# Tuning a minibinder against a sucrose-phosphatase C-terminal domain-containing protein

The target, a sucrose-phosphatase C-terminal domain-containing protein from a Chloroflexota bacterium: MNMSERVNREIGELHQFFEDWFLGKLPQTKEAFARFSSHMAEDFHIIPPSGAIISREELINNLWNAHNNTDAEFKIWVENIQVYVRPSFIYATYEEWQRRDGETTVRLSTAIFQEIEGAANQLQWLHVHETWMKP

The starting design, an 88-residue minibinder: MPPFAFNAGDFYDLDYLAERARNQRNAREARAFLRMLRRVIRKMREGLERQARGEELPYSANPERLRRVEEAYRVALRRYRRLRRRER

Predicted structure:
Amino acid sequence: MNMSERVNREIGELHQFFEDWFLGKLPQTKEAFARFSSHMAEDFHIIPPSGAIISREELINNLWNAHNNTDAEFKIWVENIQVYVRPSFIYATYEEWQRRDGETTVRLSTAIFQEIEGAANQLQWLHVHETWMKP
Amino acid sequence: MPPFAFNAGDFYDLDYLAERARNQRNAREARAFLRMLRRVIRKMREGLERQARGEELPYSANPERLRRVEEAYRVALRRYRRLRRRER
Repeated sequence: MNMSERVNREIGELHQFFEDWFLGKLPQTKEAFARFSSHMAEDFHIIPPSGAIISREELINNLWNAHNNTDAEFKIWVENIQVYVRPSFIYATYEEWQRRDGETTVRLSTAIFQEIEGAANQLQWLHVHETWMKP
Repeated sequence: MPPFAFNAGDFYDLDYLAERARNQRNAREARAFLRMLRRVIRKMREGLERQARGEELPYSANPERLRRVEEAYRVALRRYRRLRRRER
């Protein structure tokens, strides 16, 4: 599987994990949560459209406690993934789409990855930067 | 201006969560937002209690984060009550 296919798979699978997690389709266990937590670098940060800088620790805390927090129609999916391979890292841009109760939002995201052993798709997330995009 | 529709980022971006709490558009939306926050708050309180008993969690429970989510709840509840009166 080439790098582009691995990055596409990692991005898609993690967003399917988020959807399943929020809807309560996964058990709230360390094993299930590891699909997310084991793929984040120790110094991972995300910058959402507000410009806050959110650490891995904050993200784990918030995501764990968000398990099964919605029982409405809810979907997360990704579109237009573009992969850029560099000698020491990989980055990608993609659209993160969400729909709930007939309303749609889109974030344009840049993700930075490093290869690691022993994880699904052998990719580790180093950083994500997001901005709002109109659907 | 960021969109006010529900977004999963509401939970990892507490500033955005606070903005959403202030800007619910109608009573139905606000009620759904409040229901979601009640579930999160319950889990966060349980996490603090478990940690206080010495249980290891997959995260470090943080009372300041709970306080921020509880404040967003109170703000959204006031917003909900105003919206409900207006829509009657």

The binder's N-terminal loop and short first helix lie against target strands carrying Gln98, Arg107 and Trp132, and reach a hydrophobic patch of Ile46, Ile54 and Leu59. Its third helix follows the target's polar stretch from Asn65 to Asp71. The next loop and the fourth helix meet the target helix bearing Glu58, Asn61 and Trp64.

All structures and outcomes here are computational predictions judged at the interface, and none is a measurement. Each step modifies the incumbent, the best design so far, and its changes are carried forward only if it comes out ahead.

## The target helix and the hydrophobic patch

Step 1 combines M44L and S60G. Binder Met44 rests against target Asn65, and Ser60 hydrogen-bonds to target Asn61 through its backbone. The pair is predicted to lower affinity. Leu44 and Gly60 keep those contacts, but binder Tyr59 loses its hydrogen bond to Asn65, and binder Arg65 its salt bridge to Glu58. A more flexible glycine loop might unsettle these neighbours, though the two changes cannot be separated.

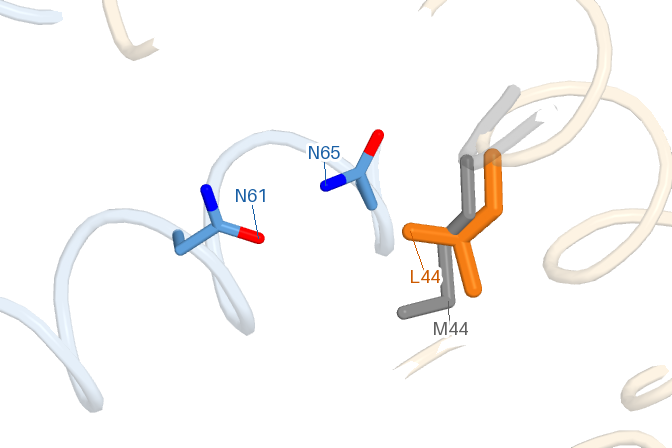
M44L near target Asn61 and Asn65, with the old side chain gray, the new one orange and target residues blue. Throughout, dashed lines are the polar contacts of just the one model drawn; the discussion ignores those that don't recur across predictions.

Step 2 makes F11M and Y12I. Binder Phe11 touches target Ala66 and Asn69, with a backbone hydrogen bond to Asn62. Tyr12 covers the hydrophobic patch and hydrogen-bonds to target Arg107 and Glu130. The modelled result is a hit comparable to the incumbent. Met11 makes only glancing contact, while Ile12 still covers the patch and forms its own backbone bond to Asn62. Nonpolar coverage seems to matter more than the tyrosine hydroxyl.

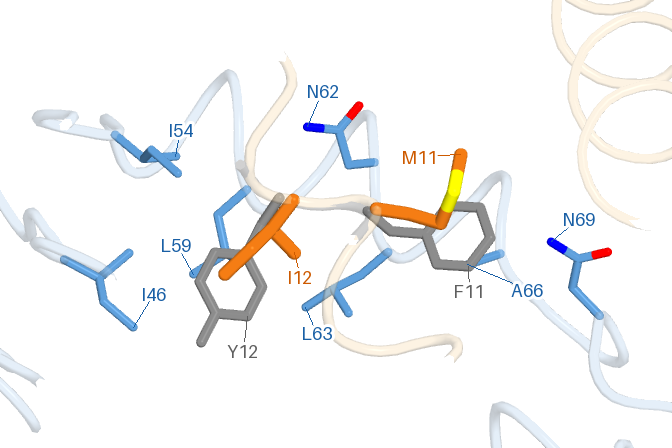
F11M and Y12I among target residues including Ile46, Ile54, Leu59 and Asn62.

Step 3 pairs D13L with R65K. Binder Asp13 touches target Pro48 and hydrogen-bonds to Ser50, while Arg65 lies against target Asn61 and forms a salt bridge with Glu58. The prediction is a far worse binder. Both replacements hardly reach the target, and binder Tyr12 comes away from Ile46 and Ile54. Leucine cannot accept the serine's hydrogen bond, and lysine lacks arginine's broad bonding head, so either could be responsible.

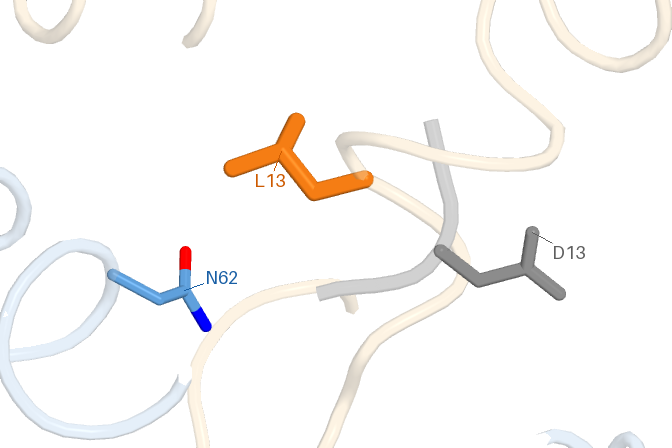
D13L near target Asn62, with the old binder laid onto the new pose.

## Around Trp132 and the neighbouring loops

Step 4 is P2L, at a binder proline that leans on target Trp132. The leucine form is expected to grip just as tightly. Leu2 only brushes the tryptophan, and nearby contacts reshuffle, which suggests that this proline contributes little.

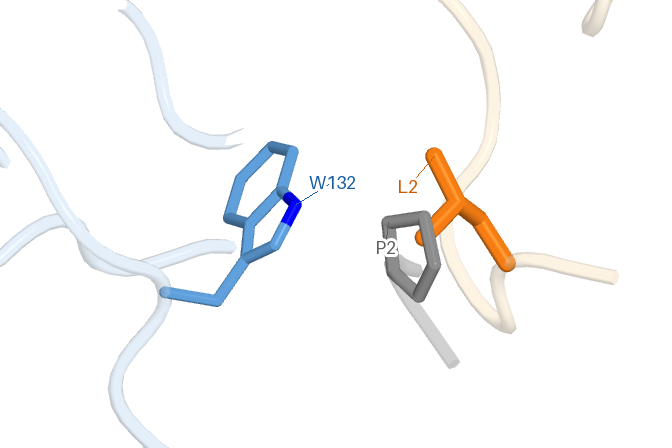
P2L beside target Trp132.

Step 5 makes Y12M and Y16W, replacing the binder tyrosines on the hydrophobic patch and on target Trp132, respectively. Computed binding stays about the same. Met12 covers Ile46, Ile54 and Leu59 without tyrosine's hydrogen bonds, and Trp16 keeps Trp132 while adding Ser50. As in step 2, the patch appears to accept another sizeable hydrophobic side chain.

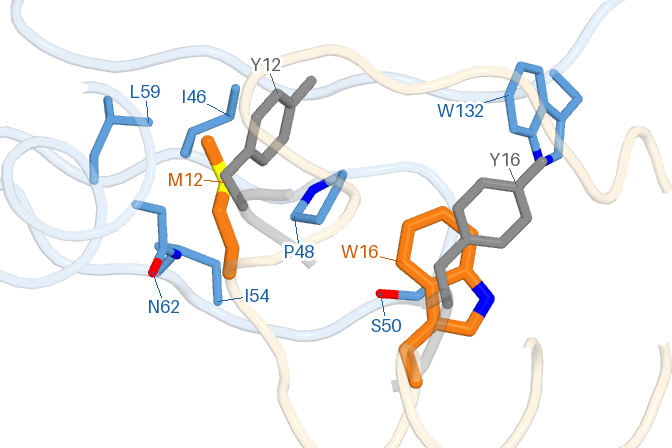
Y12M and Y16W with target residues including Ile46, Ser50, Ile54, Leu59 and Trp132.

Step 6 is N62S, at the binder's own Asn62, a loop residue that grazes target Asn61. Predicted affinity is essentially unchanged. Serine grazes the same residue, as might be expected when one small polar group replaces another at the rim.

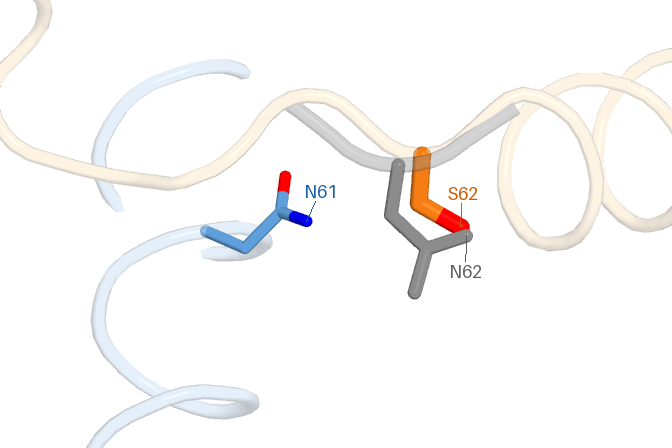
Binder change N62S next to target Asn61.

## The His67 loop and the Arg107 strand

Step 7 is K43Y. Binder Lys43, on the third helix, hydrogen-bonds to target Gln28 and lies along Asn65 and His67. In the model, this change lowers affinity sharply. Tyr43 still touches Asn65 and His67, but the bond to Gln28 is gone and nothing replaces it. This polar spot probably needs hydrogen bonds that the rigid ring is poorly placed to make.

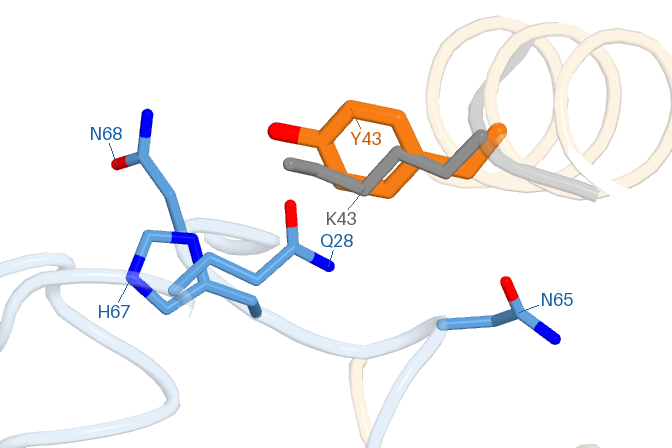
K43Y among target Gln28, Asn65, His67 and Asn68.

Step 8 is D10R, reversing the charge of a binder residue in light contact with target Arg107. The result is a weaker predicted hit than the incumbent. Arg10 sits against Arg107, and binder Asn7 loses its hydrogen bond to that residue. Repulsion between the two positive groups is the likely cost.

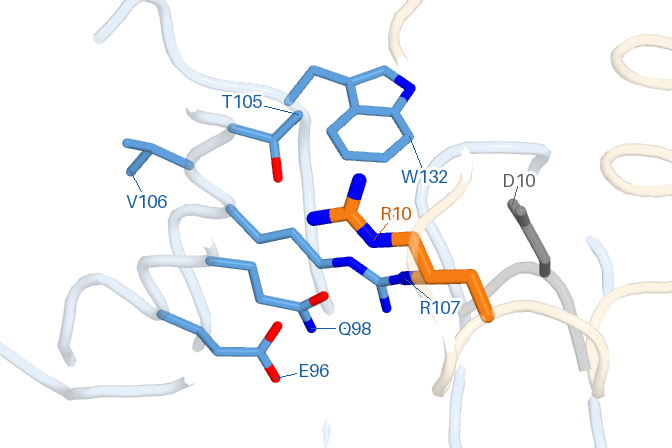
D10R by target Arg107, with Glu96, Gln98 and Trp132 nearby.

Step 9 combines D10R with K43A, so it removes both the aspartate near target Arg107 and the lysine bonded to target Gln28. The model gives a far worse binder. The pose shifts, Arg10 has no lasting contact, and Ala43 reaches only Asn65. Since D10R alone costs less, the extra loss points to position 43, where alanine has no side-chain hydrogen bond to offer.

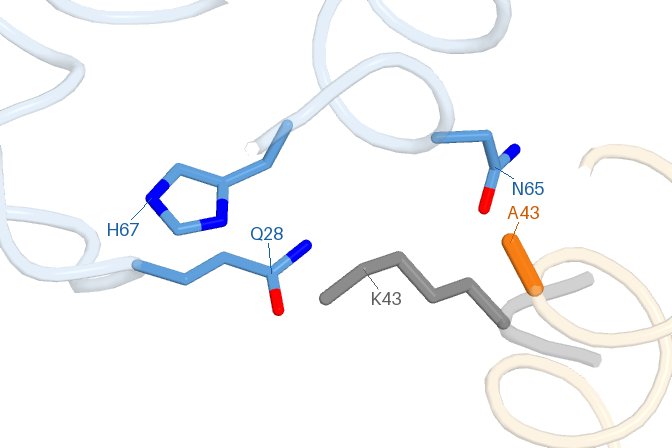
K43A with target Gln28, Asn65 and His67.

Step 10 is N7K. Binder Asn7 hydrogen-bonds to target Gln98, Thr105 and Arg107, and touches Trp132. The lysine form is predicted to hold on about as tightly. Lys7 gives up those hydrogen bonds and brings a positive charge near Arg107, but it forms a salt bridge with target Glu96. The gain and losses plausibly cancel.

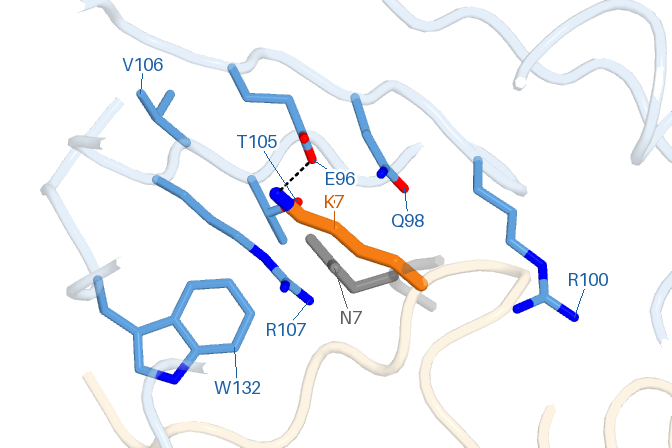
N7K with target residues including Glu96, Gln98, Thr105 and Arg107.

## The Ser50, Arg100 and Asp71 edges

Step 11 makes D15F and R25D. Binder Asp15 skims target Ala52, and Arg25 forms a salt bridge with target Glu103. Together they are predicted to weaken binding greatly. Phe15 only skims Ser50, Asp25 has no stable partner, and binder Arg39 loses its bond to the target's Asn68 backbone. Reversing a charge that faced Glu103 is a plausible cause, especially with binder Glu29 already close by, but D15F may contribute.

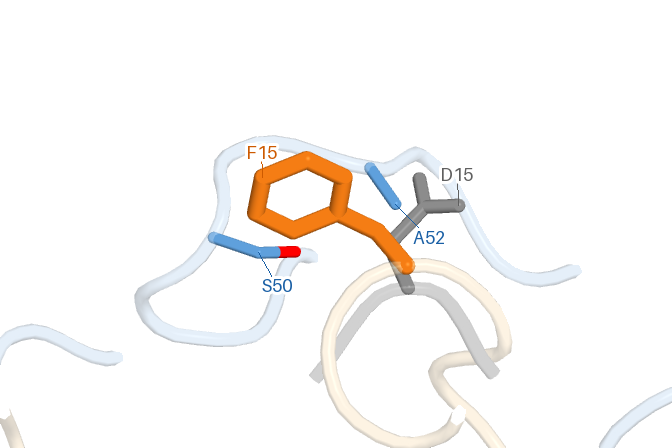
D15F near target Ser50 and Ala52.

Step 12 pairs P3G with N7Y. Binder Pro3 rests on target Thr105 and Trp132, beside the hydrogen-bond network of Asn7. Modelled affinity is much reduced. The pose moves, leaving Gly3 faintly touching target Phe18 and Phe22, and Tyr7 against Arg100. Unlike lysine, tyrosine finds no replacement polar interaction, and glycine may also loosen the loop.

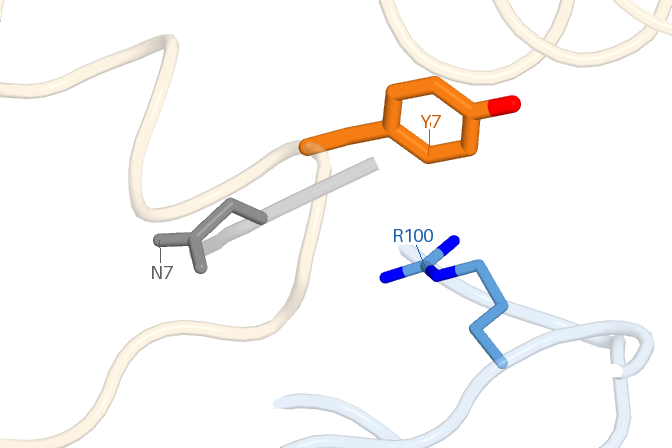
N7Y beside target Arg100, with the old binder laid onto the new pose.

Step 13 is R35Q, at a third-helix arginine that only just reaches target Asp71. The change keeps predicted affinity about level. Gln35 makes no persistent contact, so the original charge was probably too peripheral to count for much.

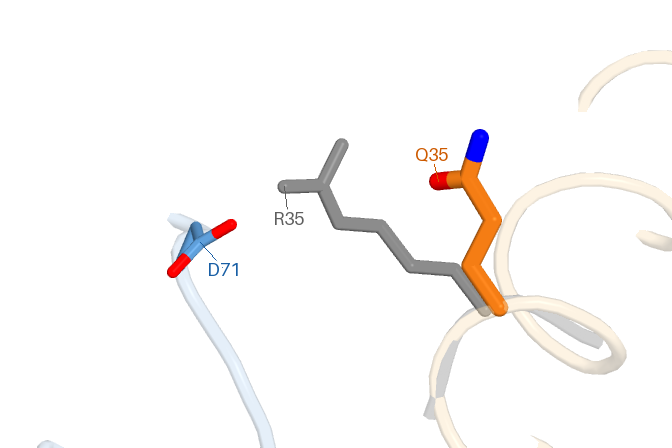
R35Q near target Asp71.

## The third and fourth helices

Step 14 combines A32R and K43N. Binder Ala32 is at the fringe of target Arg100, while Lys43 bonds to Gln28 and touches Asn65 and His67. This is a stronger predicted hit than the incumbent, and both changes are carried forward. Arg32 forms salt bridges with target Asp101 and Glu103, despite lying near Arg100. Asn43 trades the Gln28 bond for hydrogen bonds to the backbone of Asn65 and His67. Its short amide appears to supply the polar fit that tyrosine and alanine lack, although this step cannot divide the credit.

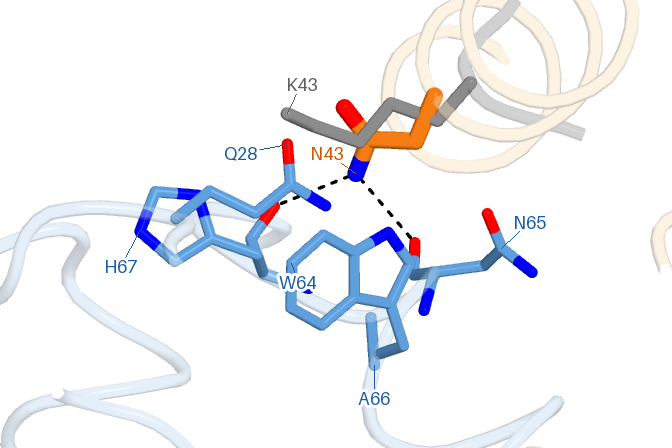
K43N with target Gln28, Trp64, Asn65, Ala66 and His67.

Step 15 is R65Q. In the new incumbent, binder Arg65 lies against target Asn61 and hydrogen-bonds to target Asn62. The computed outcome is a worse binder. Gln65 is left with marginal contact to both. Together with the lysine in step 3, this suggests that arginine's reach and flat guanidinium group suit the helix surface better than charge or polarity alone.

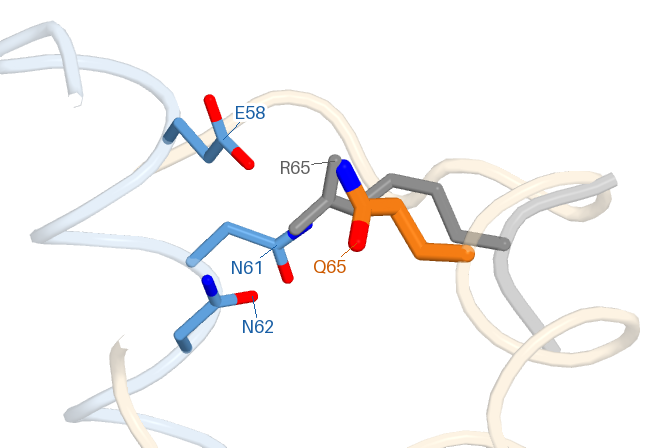
R65Q near target Glu58, Asn61 and Asn62.

Step 16 makes R32A and V40T. Binder Arg32 pairs with target Asp101 and Glu103, and Val40 lightly touches Asn65, Ala66 and Asn69. This form is expected to grip about as tightly as the incumbent. Ala32 loses the salt bridges, while Thr40 contacts Asn65 and hydrogen-bonds to Asn69. Either Asn43 supplies most of the gain in step 14, or threonine makes up for the missing arginine. The incumbent keeps Arg32 and Val40.

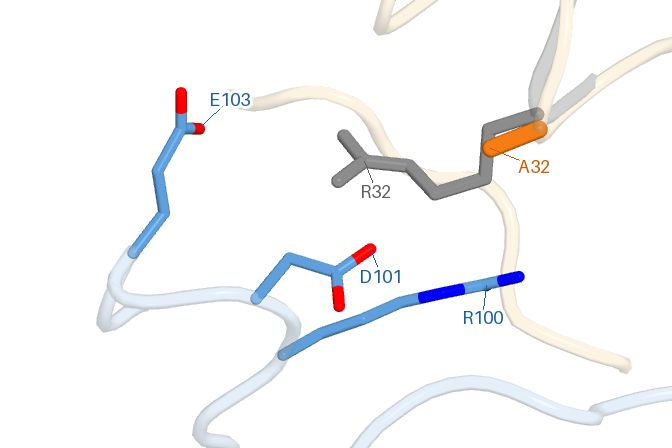
R32A facing target Arg100, Asp101 and Glu103.

## The binder's loops

Step 17 is F4R, at a phenylalanine in the binder's N-terminal loop with no consistent target contact. The change is predicted to strengthen binding, and it joins the incumbent. Arg4 has no consistent contact either, though binder Pro3, Ala5 and Val40 gain contacts with target Trp132, Glu103 and Asn65, respectively. The loop may settle differently, but no direct interaction explains the result.

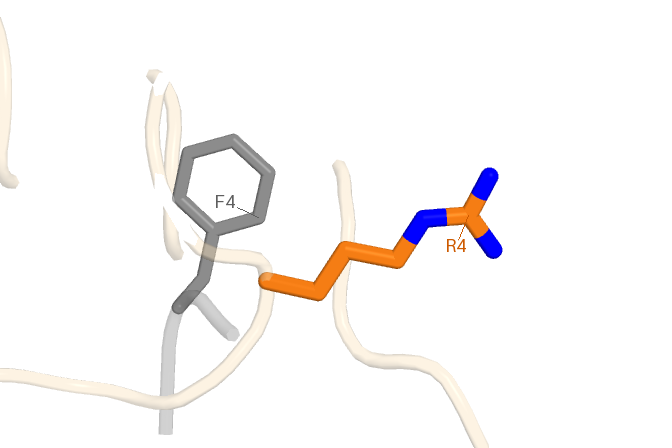
F4R with the old binder laid onto the new pose and no target residue close enough to draw.

Step 18 combines N23H and Y59G. Binder Asn23 has no regular target partner, whereas Tyr59 rests on target Asn61 and Trp64 and hydrogen-bonds to Asn65. Predicted affinity is about unchanged. His23 stays out of the interface, and Gly59 only brushes Ile60, Asn61 and Trp64. The contacts do not explain why losing the ring costs so little.

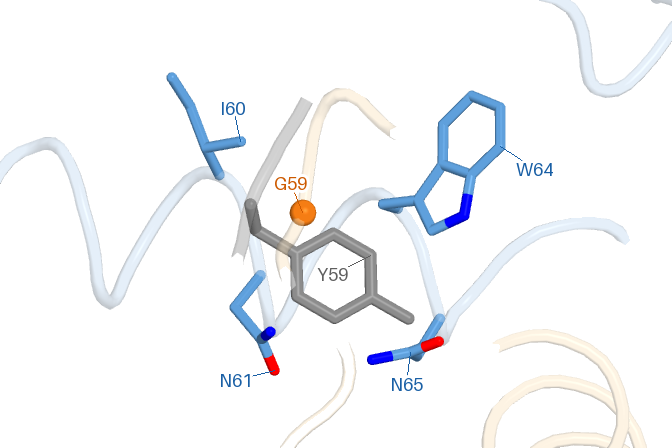
Y59G near target Ile60, Asn61, Trp64 and Asn65.

## What this target wants

The best design overall is the one from step 17, carrying F4R, A32R and K43N. It is predicted to bind far better than the start, with a confidently modelled interface.

Its sequence: MPPRAFNAGDFYDLDYLAERARNQRNAREARRFLRMLRRVIRNMREGLERQARGEELPYSANPERLRRVEEAYRVALRRYRRLRRRER

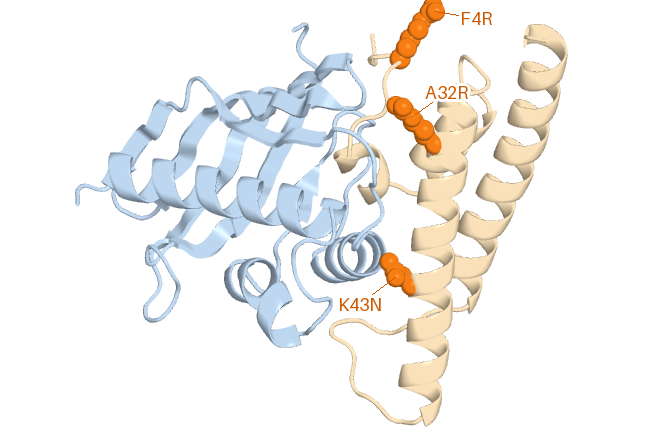
The final complex, with the target pale blue, the binder pale orange and the side chains that differ from the start as orange spheres.

The predictions favor a hydrogen-bonding side chain at binder position 43, with asparagine against the backbone of target Asn65 and His67 in the best design. They favor arginine at position 65, along the target helix, and aspartate over arginine at position 10, facing target Arg107. Position 7 does equally well with asparagine or lysine, each of which finds polar partners on the strands. At position 12, tyrosine, isoleucine and methionine all cover the hydrophobic patch.

Binder Asp13, bonded to target Ser50, and Arg25, paired with target Glu103, look worth keeping, though each is changed only alongside another residue. Arg4 helps in the models for unclear reasons, and the separate value of Arg32 is unresolved. Positions 2, 35 and 62 tolerate the replacements tried, as do 11, 16 and 59 in paired changes.

The predictions argue against tyrosine or alanine at position 43, a positive charge at 10 and glutamine at 65. They also disfavor the combinations that put glycine at 3 or 60, or strip the polar contacts from 7, 13 or 25.